Designing a minibinder against a polyhydroxyalkanoic acid system protein

A phenylalanine in a loop, just after a proline, marks our site on the target, a bacterial polyhydroxyalkanoic acid system protein. Other oily side chains and several charged ones complete the surface, and our binder is a helical protein of 93 residues. Every structure here is generated by a model, and every effect on binding is predicted from those structures, not measured.

Target sequence: MEKIIERKLEAGSSIKLQEKLDSRMNELKKKFGGEEMSYYWGQEKKKLMIKSRYFTGEIHLTPKSLQMWIDIPFLFRPFKGKVVTELTNEINSIVNNGENYENTQQAV

Starting binder: SIELTEEQLAELEERLLEAFAKVIDDEEEAEEYASGLADTVSEAISKGMSIDDIAEQIASFVRGFIVDDMDDDEYNDLYDDVKEVLEEIVAQN

Computed backbone of the complex, before any changes:
């Protein structure tokens, strides 16, 4: 697995992100027909494991950071940039909406 | 192990493009994917990956990352088109 995203989190935001990740995963499951994508949380909800036909992934949460790790199939190596960009946009949307208005103005 | 010739690689790219053009609206994007996948598909075949697995991964990737709102009929048609292309090219060896 390869780390493709690392985001700094504000204090206390990781619990809100767990709830928002659950909600977003349910939306993605509906988009893909419900049976082609699965996810589950590891111990203490520190890792979200994601399994689909076109990648496997893990989202790692600490009090200070969110990381995303993926395993991209060999066939799609030339398109890693597109996959990373799309996943980064999804994660940024979740993180930005998980913070209140004041916190969304903090820089990277 | 099966090694595609340069002529077979060109045929693979052209026929992958024909299949992708049915579901990818942007012609330049379809060309980019067909070109990139022809190379990695050729390598996957030489490594012994099955035609069924290759076709499934391609159709799933297009449905998941490239095309909005691909239905099951479009998915199955893409899978079948890619599978047929690969079977016919591999049979030339």
């Amino acid at each position: 697995m390869e780390k493709i995203i690392e985001r700094k989190l504000e204090a206390g935001s990781s619990i809100k992100l767990q709830e928002k990740l659950d909600s977003r995963m349910n939306e993605l499951k509906k988009k893909f027909g419900g049976e082609e994508m699965s996810y589950y949380w590891g111990q203490e909800k520190k890792k979200l494991m994601i399994k689909s036909r076109y990648f496997t992934g893990e989202i790692h949460l600490t009090p200070k950071s969110l990381q995303m790790w993926i395993d991209i199939p060999f066939l799609f190596r030339p398109f890693k940039g597109k996959v990373v960009t799309e996943l980064t946009n999804e994660i940024n949307s979740i993180v930005n909406n998980g913070e209140n208005y004041e916190n969304t103005q903090q820089a990277v | 192990s099966i090694e595609l010739t340069e002529e077979q690689l060109a045929e693979l790219e052209e026929r992958l493009l024909e299949a992708f053009a049915k579901v990818i609206d942007d012609e330049e994007e379809a060309e980019e994917y067909a070109s990139g996948l022809a190379d990695t598909v050729s390598e996957a075949i030489s490594k012994g990956m099955s035609i069924d697995d290759i076709a499934e991964q391609i159709a799933s990737f297009v449905r998941g990352f490239i095309v909005d709102d691909m239905d099951d009929d479009e998915y199955n048609d893409l899978y079948d088109d890619v599978k047929e292309v690969l079977e016919e090219i591999v049979a030339q060896n």

At the start, the binder's helix 2 lies along target F74, L75, P78 and F79, while helix 3 reaches target R53, Y54, F76 and V83.

1. Does the I66V candidate hold the target more tightly? Seemingly yes: its predicted grip improves, making it the best design so far. In helix 3, I66 only grazes target K82, and the smaller valine has no lasting contact. Elsewhere, binder E32 gains a salt bridge to target K82 and binder E56 settles against target R53, so the benefit may be indirect.

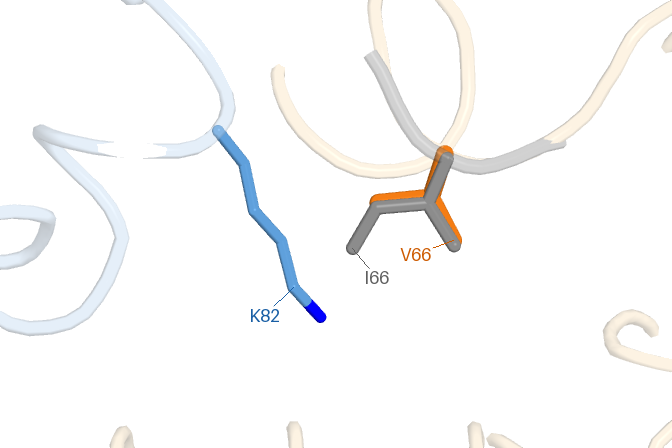
I66V beside target K82, with the old side chain gray, the new one orange and target residues blue. Here and below, any dashes link polar atoms that lie close in one sampled model; a bond that most other predictions lack is treated as absent in the text.

2. How would F65M change the interaction? By the prediction, it likely wouldn't, and F65 stays. This helix 3 ring rests on target K82, V83 and E86. Methionine, also oily but more flexible, trades K82 for target Y54, plausibly an even exchange, while the salt bridge from binder E32 disappears.

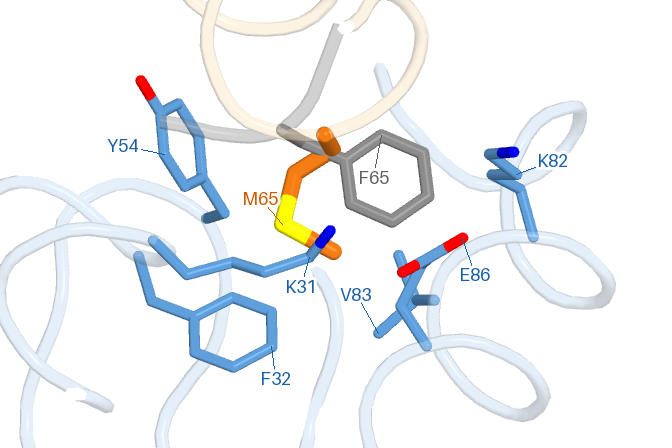
F65M among target Y54, K82, V83 and E86.

3. Would E32N, M49K and F65E together help or hurt? Neither, really, in the model, so none is kept. N32 in helix 2 gives up the bridge to target K82, and K49 in a loop lets go of target L75. E65 hydrogen-bonds to target Y54 but sits near the like charge of target E86. New contacts may compensate: binder V41 meets target L75, and binder R63 pairs with target E36.

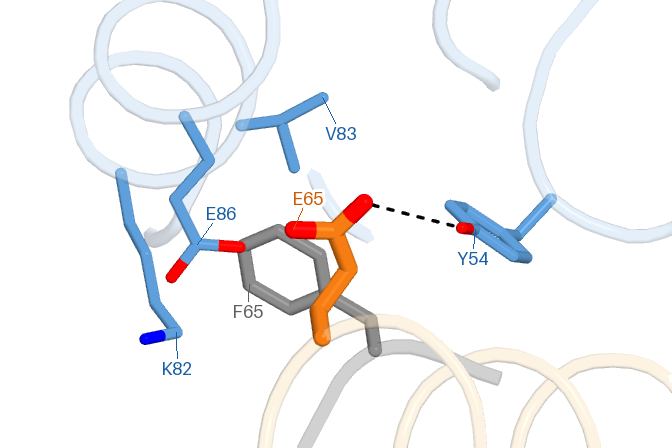
F65E with target Y54, K82, V83 and E86.

4. What is your verdict on E32D: a help, a hindrance or neither? Neither, as computed, and E32 remains. Aspartate keeps the charge but has a shorter reach, losing the bridge to target K82 and merely brushing target F79. That bridge appears dispensable.

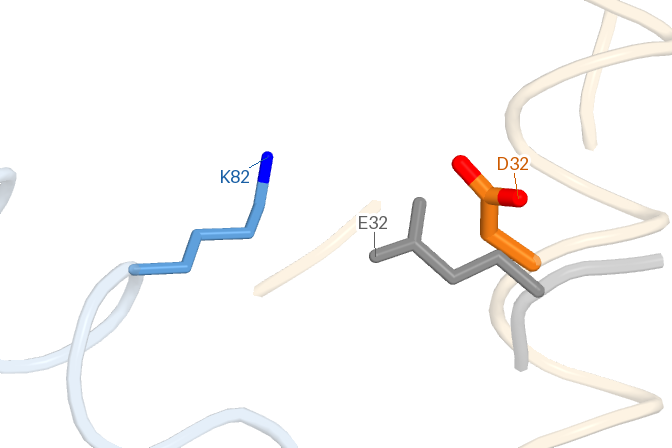
E32D near target K82.

5. Good or bad for binding: E32K with I58V? Neither good nor bad is the prediction, and we keep neither. Reversing the charge breaks the bridge to target K82, while V58 in helix 3 loses a faint touch on target F76. Binder L37 and Q57 also leave F76, but binder E56 and Q57 find target Y54, perhaps balancing the losses.

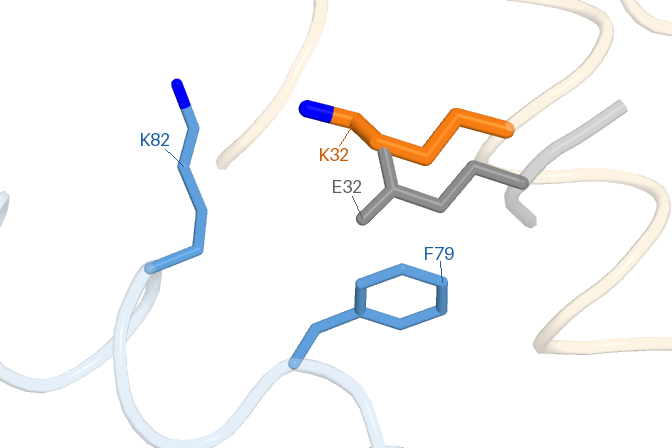
E32K with target F79 and K82.

6. Does a candidate with S60R and D68W hold on more tightly? Seemingly not; its predicted grip loosens, and we drop it. In helix 3, small S60 fits against target R53, whereas arginine brings two positive charges together. In a loop, W68 loses the aspartate's glancing contact with target K31. Repulsion is a reasonable suspect, though the two substitutions are not tested apart.

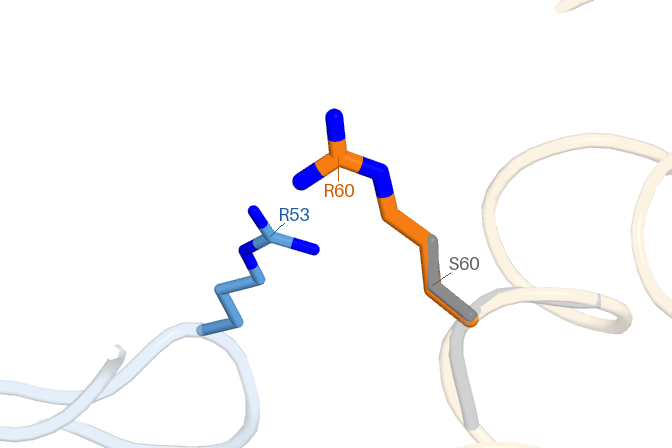
S60R beside target R53, with the old binder laid onto the new pose.

7. How would K22A, Q57G and F61I change the interaction? They are predicted to strengthen it, and all three enter the best design so far. Position 22 in helix 1 has no stable target contact either way. In helix 3, G57 surrenders glutamine's packing against target L75 and F76, while I61 keeps target F76 and F79 and adds Y54. Binder Y33 and L37 now reach target P78, and binder K47 reaches target F74, although salt bridges to target R77 and K82 vanish. Smaller side chains may let the oily surfaces nest better, but no single substitution can claim the credit.

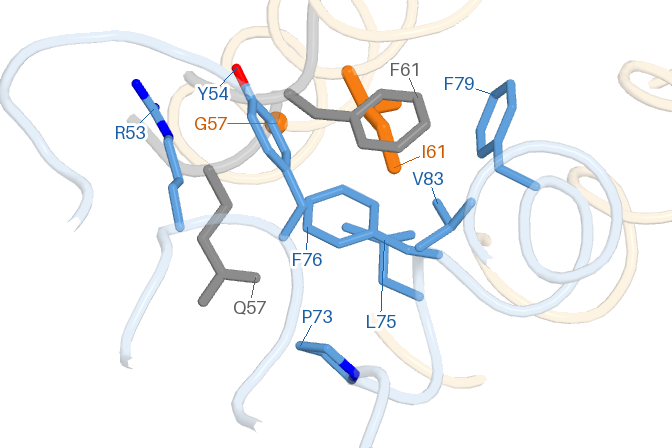
F61I and Q57G facing target R53, Y54, L75, F76 and F79.

8. Would V41Q, E43H and F65L help or hurt? Neither, really: modelled binding stays similar, and we leave them behind. In helix 2, position 41 still skims target L75 and position 43 still leans on target F74. L65 retains target F32 and V83 and adds K31, but loses Y54, F55 and E86. An aromatic ring seems optional here.

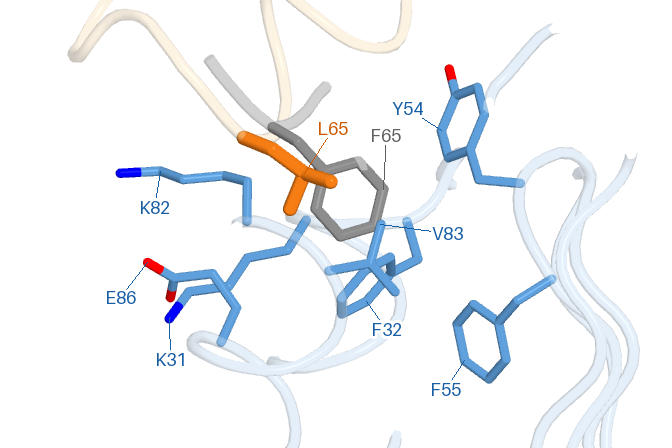
F65L among target K31, F32, Y54, F55, V83 and E86.

9. Is Y33K a help, a hindrance or neither? Neither, by the calculation, so Y33 stays. Both side chains lie against target P78 and F79 from helix 2, suggesting that lysine's long hydrocarbon stem can stand in for the ring.

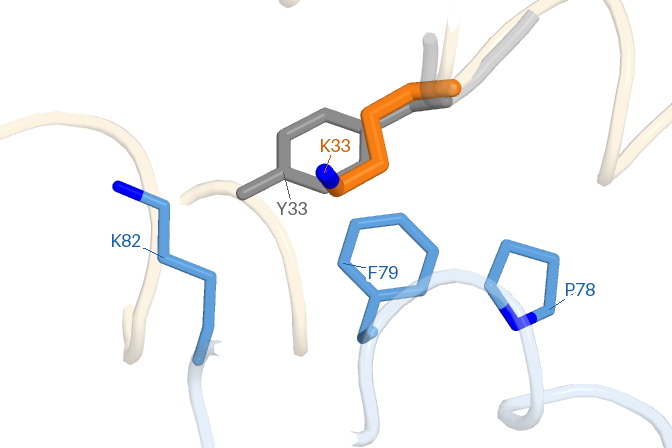
Y33K with target P78, F79 and K82.

10. Are Y33R, G57K and S60K good or bad for binding? Bad, the model predicts, and none goes forward. R33 hydrogen-bonds to the backbone of target P78, and K57 lies against target L75 and F76, but binder M49 and I54 lose L75. K60 gives up serine's contacts with target Y54 and puts a positive charge by target R53. This echoes S60R, again without isolating the cause.

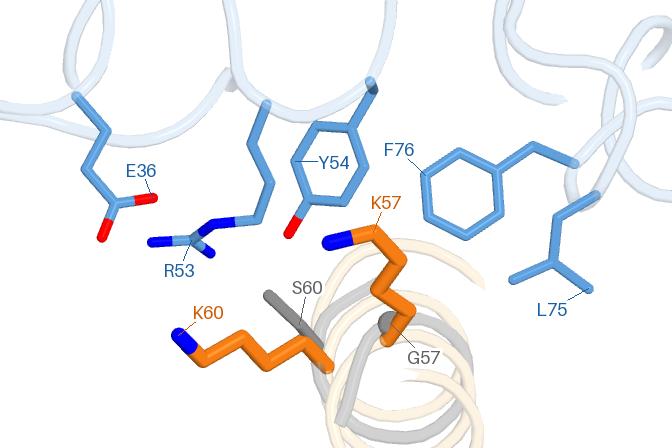
S60K and G57K near target R53, Y54, L75 and F76.

11. Does the candidate carrying E56D and G64V grip more tightly? Seemingly yes, as modelled, and it becomes the best design so far. Both positions lie in helix 3. D56 keeps the salt bridge to target R53, though it no longer packs there. G64 scarcely reaches target K31, whereas valine nestles against target F32 and Y54. Covering those rings is an appealing explanation, but we only see the pair's joint effect.

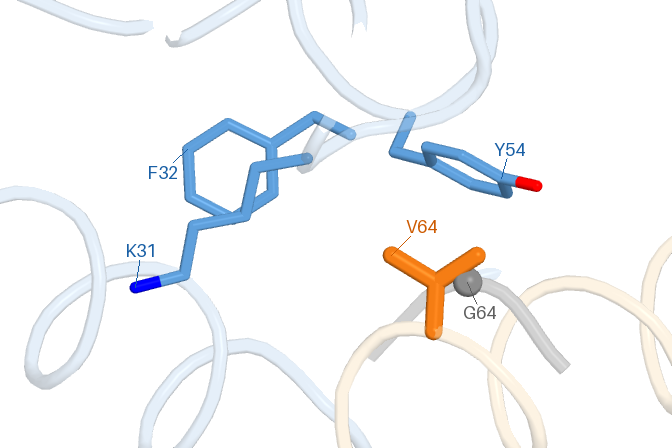
G64V with target K31, F32 and Y54.

12. What would L37Y, D56Q and V64I do to the interaction? They are expected to weaken it greatly, so we discard them. In helix 2, Y37 keeps leucine's contacts with target P78 and F79 and hydrogen-bonds to the backbone of target L75, while binder T40 loses its own bond there. Q56 turns the salt bridge with target R53 into a hydrogen bond, and I64 meets the same rings as valine. Tyrosine's bulk, the missing charge or both could be responsible.

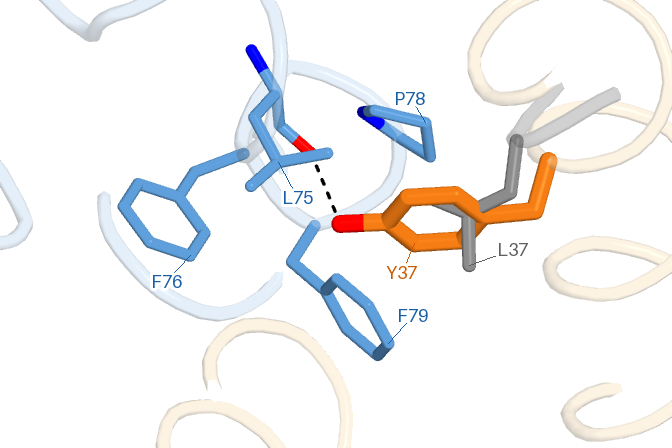
L37Y beside target L75, F76, P78 and F79.

13. Would E43R help or hurt? Neither, really, in the prediction, and E43 remains. Arginine approaches the like charge of target R77, yet rests on target F74 just as glutamate and histidine do. Packing may matter more than charge at this position.

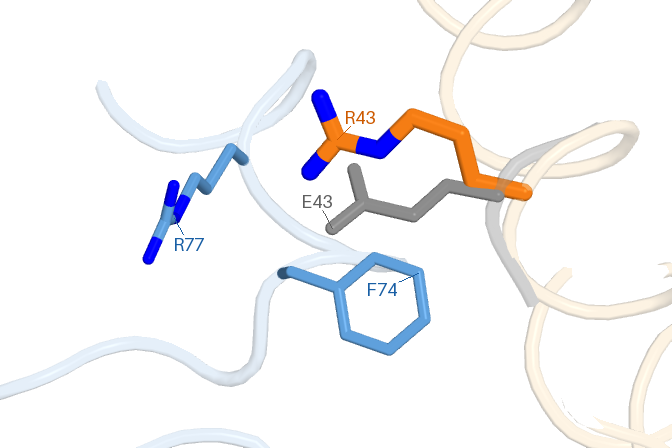
E43R with target F74 and R77.

14. What verdict would you give G57V? A hindrance to predicted binding, so glycine stays. G57 hardly meets target R53 and F76, while valine presses against F76. The added contact does not itself explain the decline, but a branched side chain may hold helix 3 away from its preferred seat.

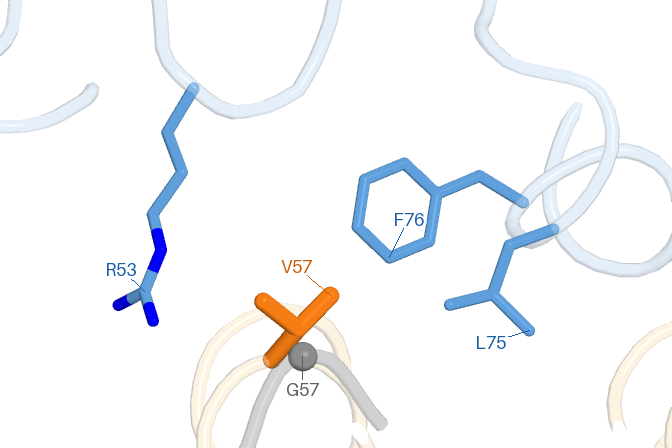
G57V near target R53, L75 and F76.

15. Good or bad for binding: M49E? Neither, as computed, and we retain methionine. The charged glutamate leaves oily target L75, and binder A44 and K47 lose target F74. The contacts do not explain why these losses cost so little.

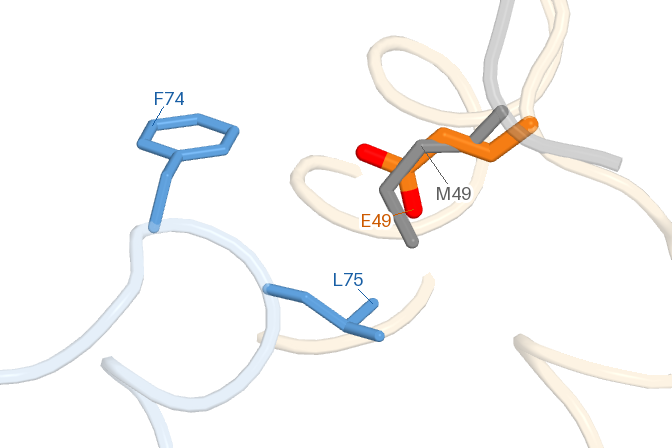
M49E with target F74 and L75.

16. Does S42A tighten the hold? Seemingly not; the predicted grip stays similar, and S42 is kept. Neither serine nor alanine makes a persistent target contact from this spot in helix 2, so there is presumably little to gain or lose.

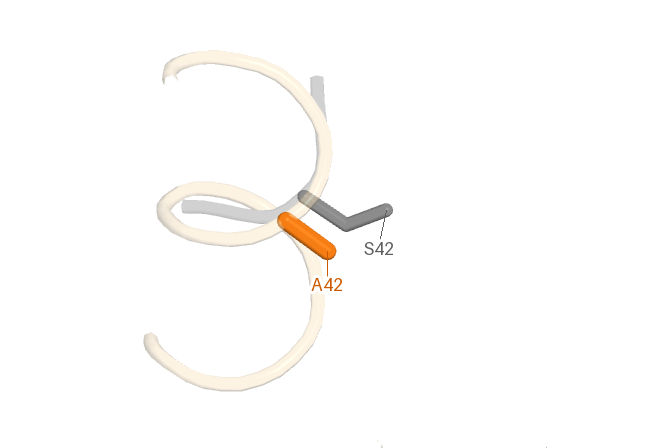
S42A, with no target residue close enough to be drawn.

17. How would G36I change the interaction? It would weaken it, according to the model, so glycine remains. G36 in helix 2 just brushes target P78. Isoleucine packs against that proline, but binder Y33 loses it, binder T40 loses its bond to the backbone of target L75, and binder A44 leaves target F74. The added bulk seems to act as a wedge.

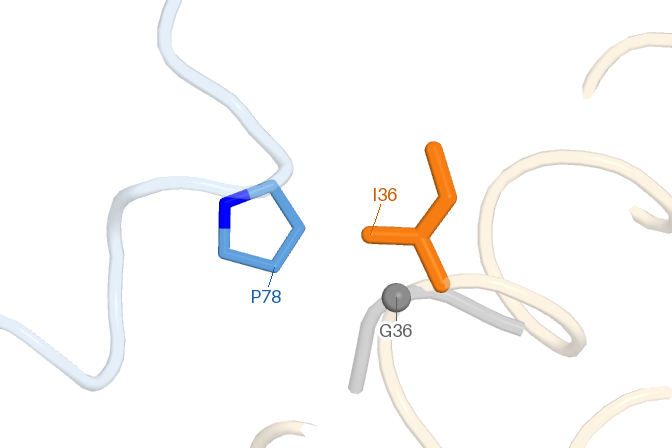
G36I beside target P78.

18. Would Y33L, I58L and V64M help or hurt? They hurt predicted binding badly, and none is kept. L33 holds target F79 but loses P78, L58 shifts its light touch from target F76 to L75, and M64 adds target K31 to F32 and Y54. Meanwhile, binder T40 loses its hydrogen bond, and binder I61 and V62 part from target Y54 and F79, respectively. The fit appears broadly disturbed, and we cannot assign the blame to one substitution.

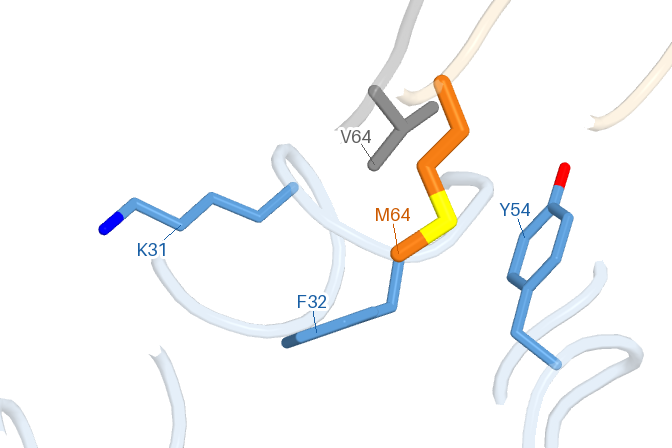
V64M with target K31, F32 and Y54.

The best design overall is candidate 11, carrying K22A, E56D, Q57G, F61I, G64V and I66V. It is predicted to bind far better than the start, and its interface is modelled with confidence.

Final binder: SIELTEEQLAELEERLLEAFAAVIDDEEEAEEYASGLADTVSEAISKGMSIDDIADGIASIVRVFVVDDMDDDEYNDLYDDVKEVLEEIVAQN

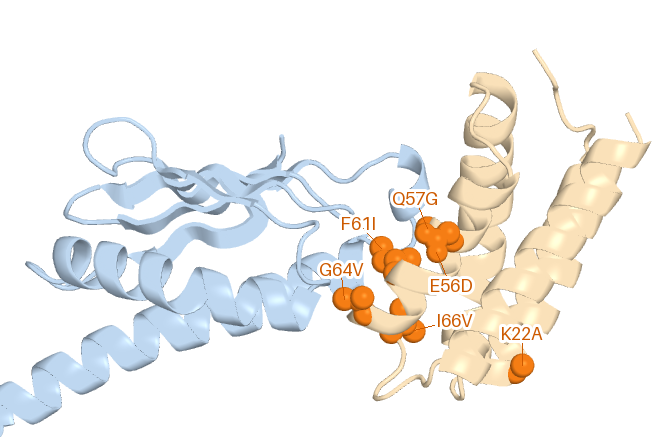
The whole final complex, with the target pale blue, the binder pale orange and side chains that differ from the start as orange spheres.

So what does this target want from a binder? The predictions favor close, oily packing. From helix 2, Y33 and L37 cover target P78 and F79, while T40 hydrogen-bonds to the backbone of target L75, a bond whose loss accompanies a poorer result each time. From helix 3, medium-sized I61 and V64 together cover target F32, Y54, F76 and F79. Binder F65 extends the patch to target V83, though methionine serves about as well, and valine is preferred to isoleucine at 66. Beside target R53, the favored arrangement is an acidic residue at binder position 56 and a small, neutral one at 60.

The predictions also favor leaving room: glycine beats valine at binder position 57 and isoleucine at 36. Positive charge at 60, tyrosine at 37 and side chains larger than valine at 64 are worth avoiding, though that evidence comes only from combined substitutions. Binder positions 32, 42, 43 and 49 tolerate the changes tried, and 33 accepts lysine. On this surface, a new contact seems worthwhile only when the surrounding fit survives it.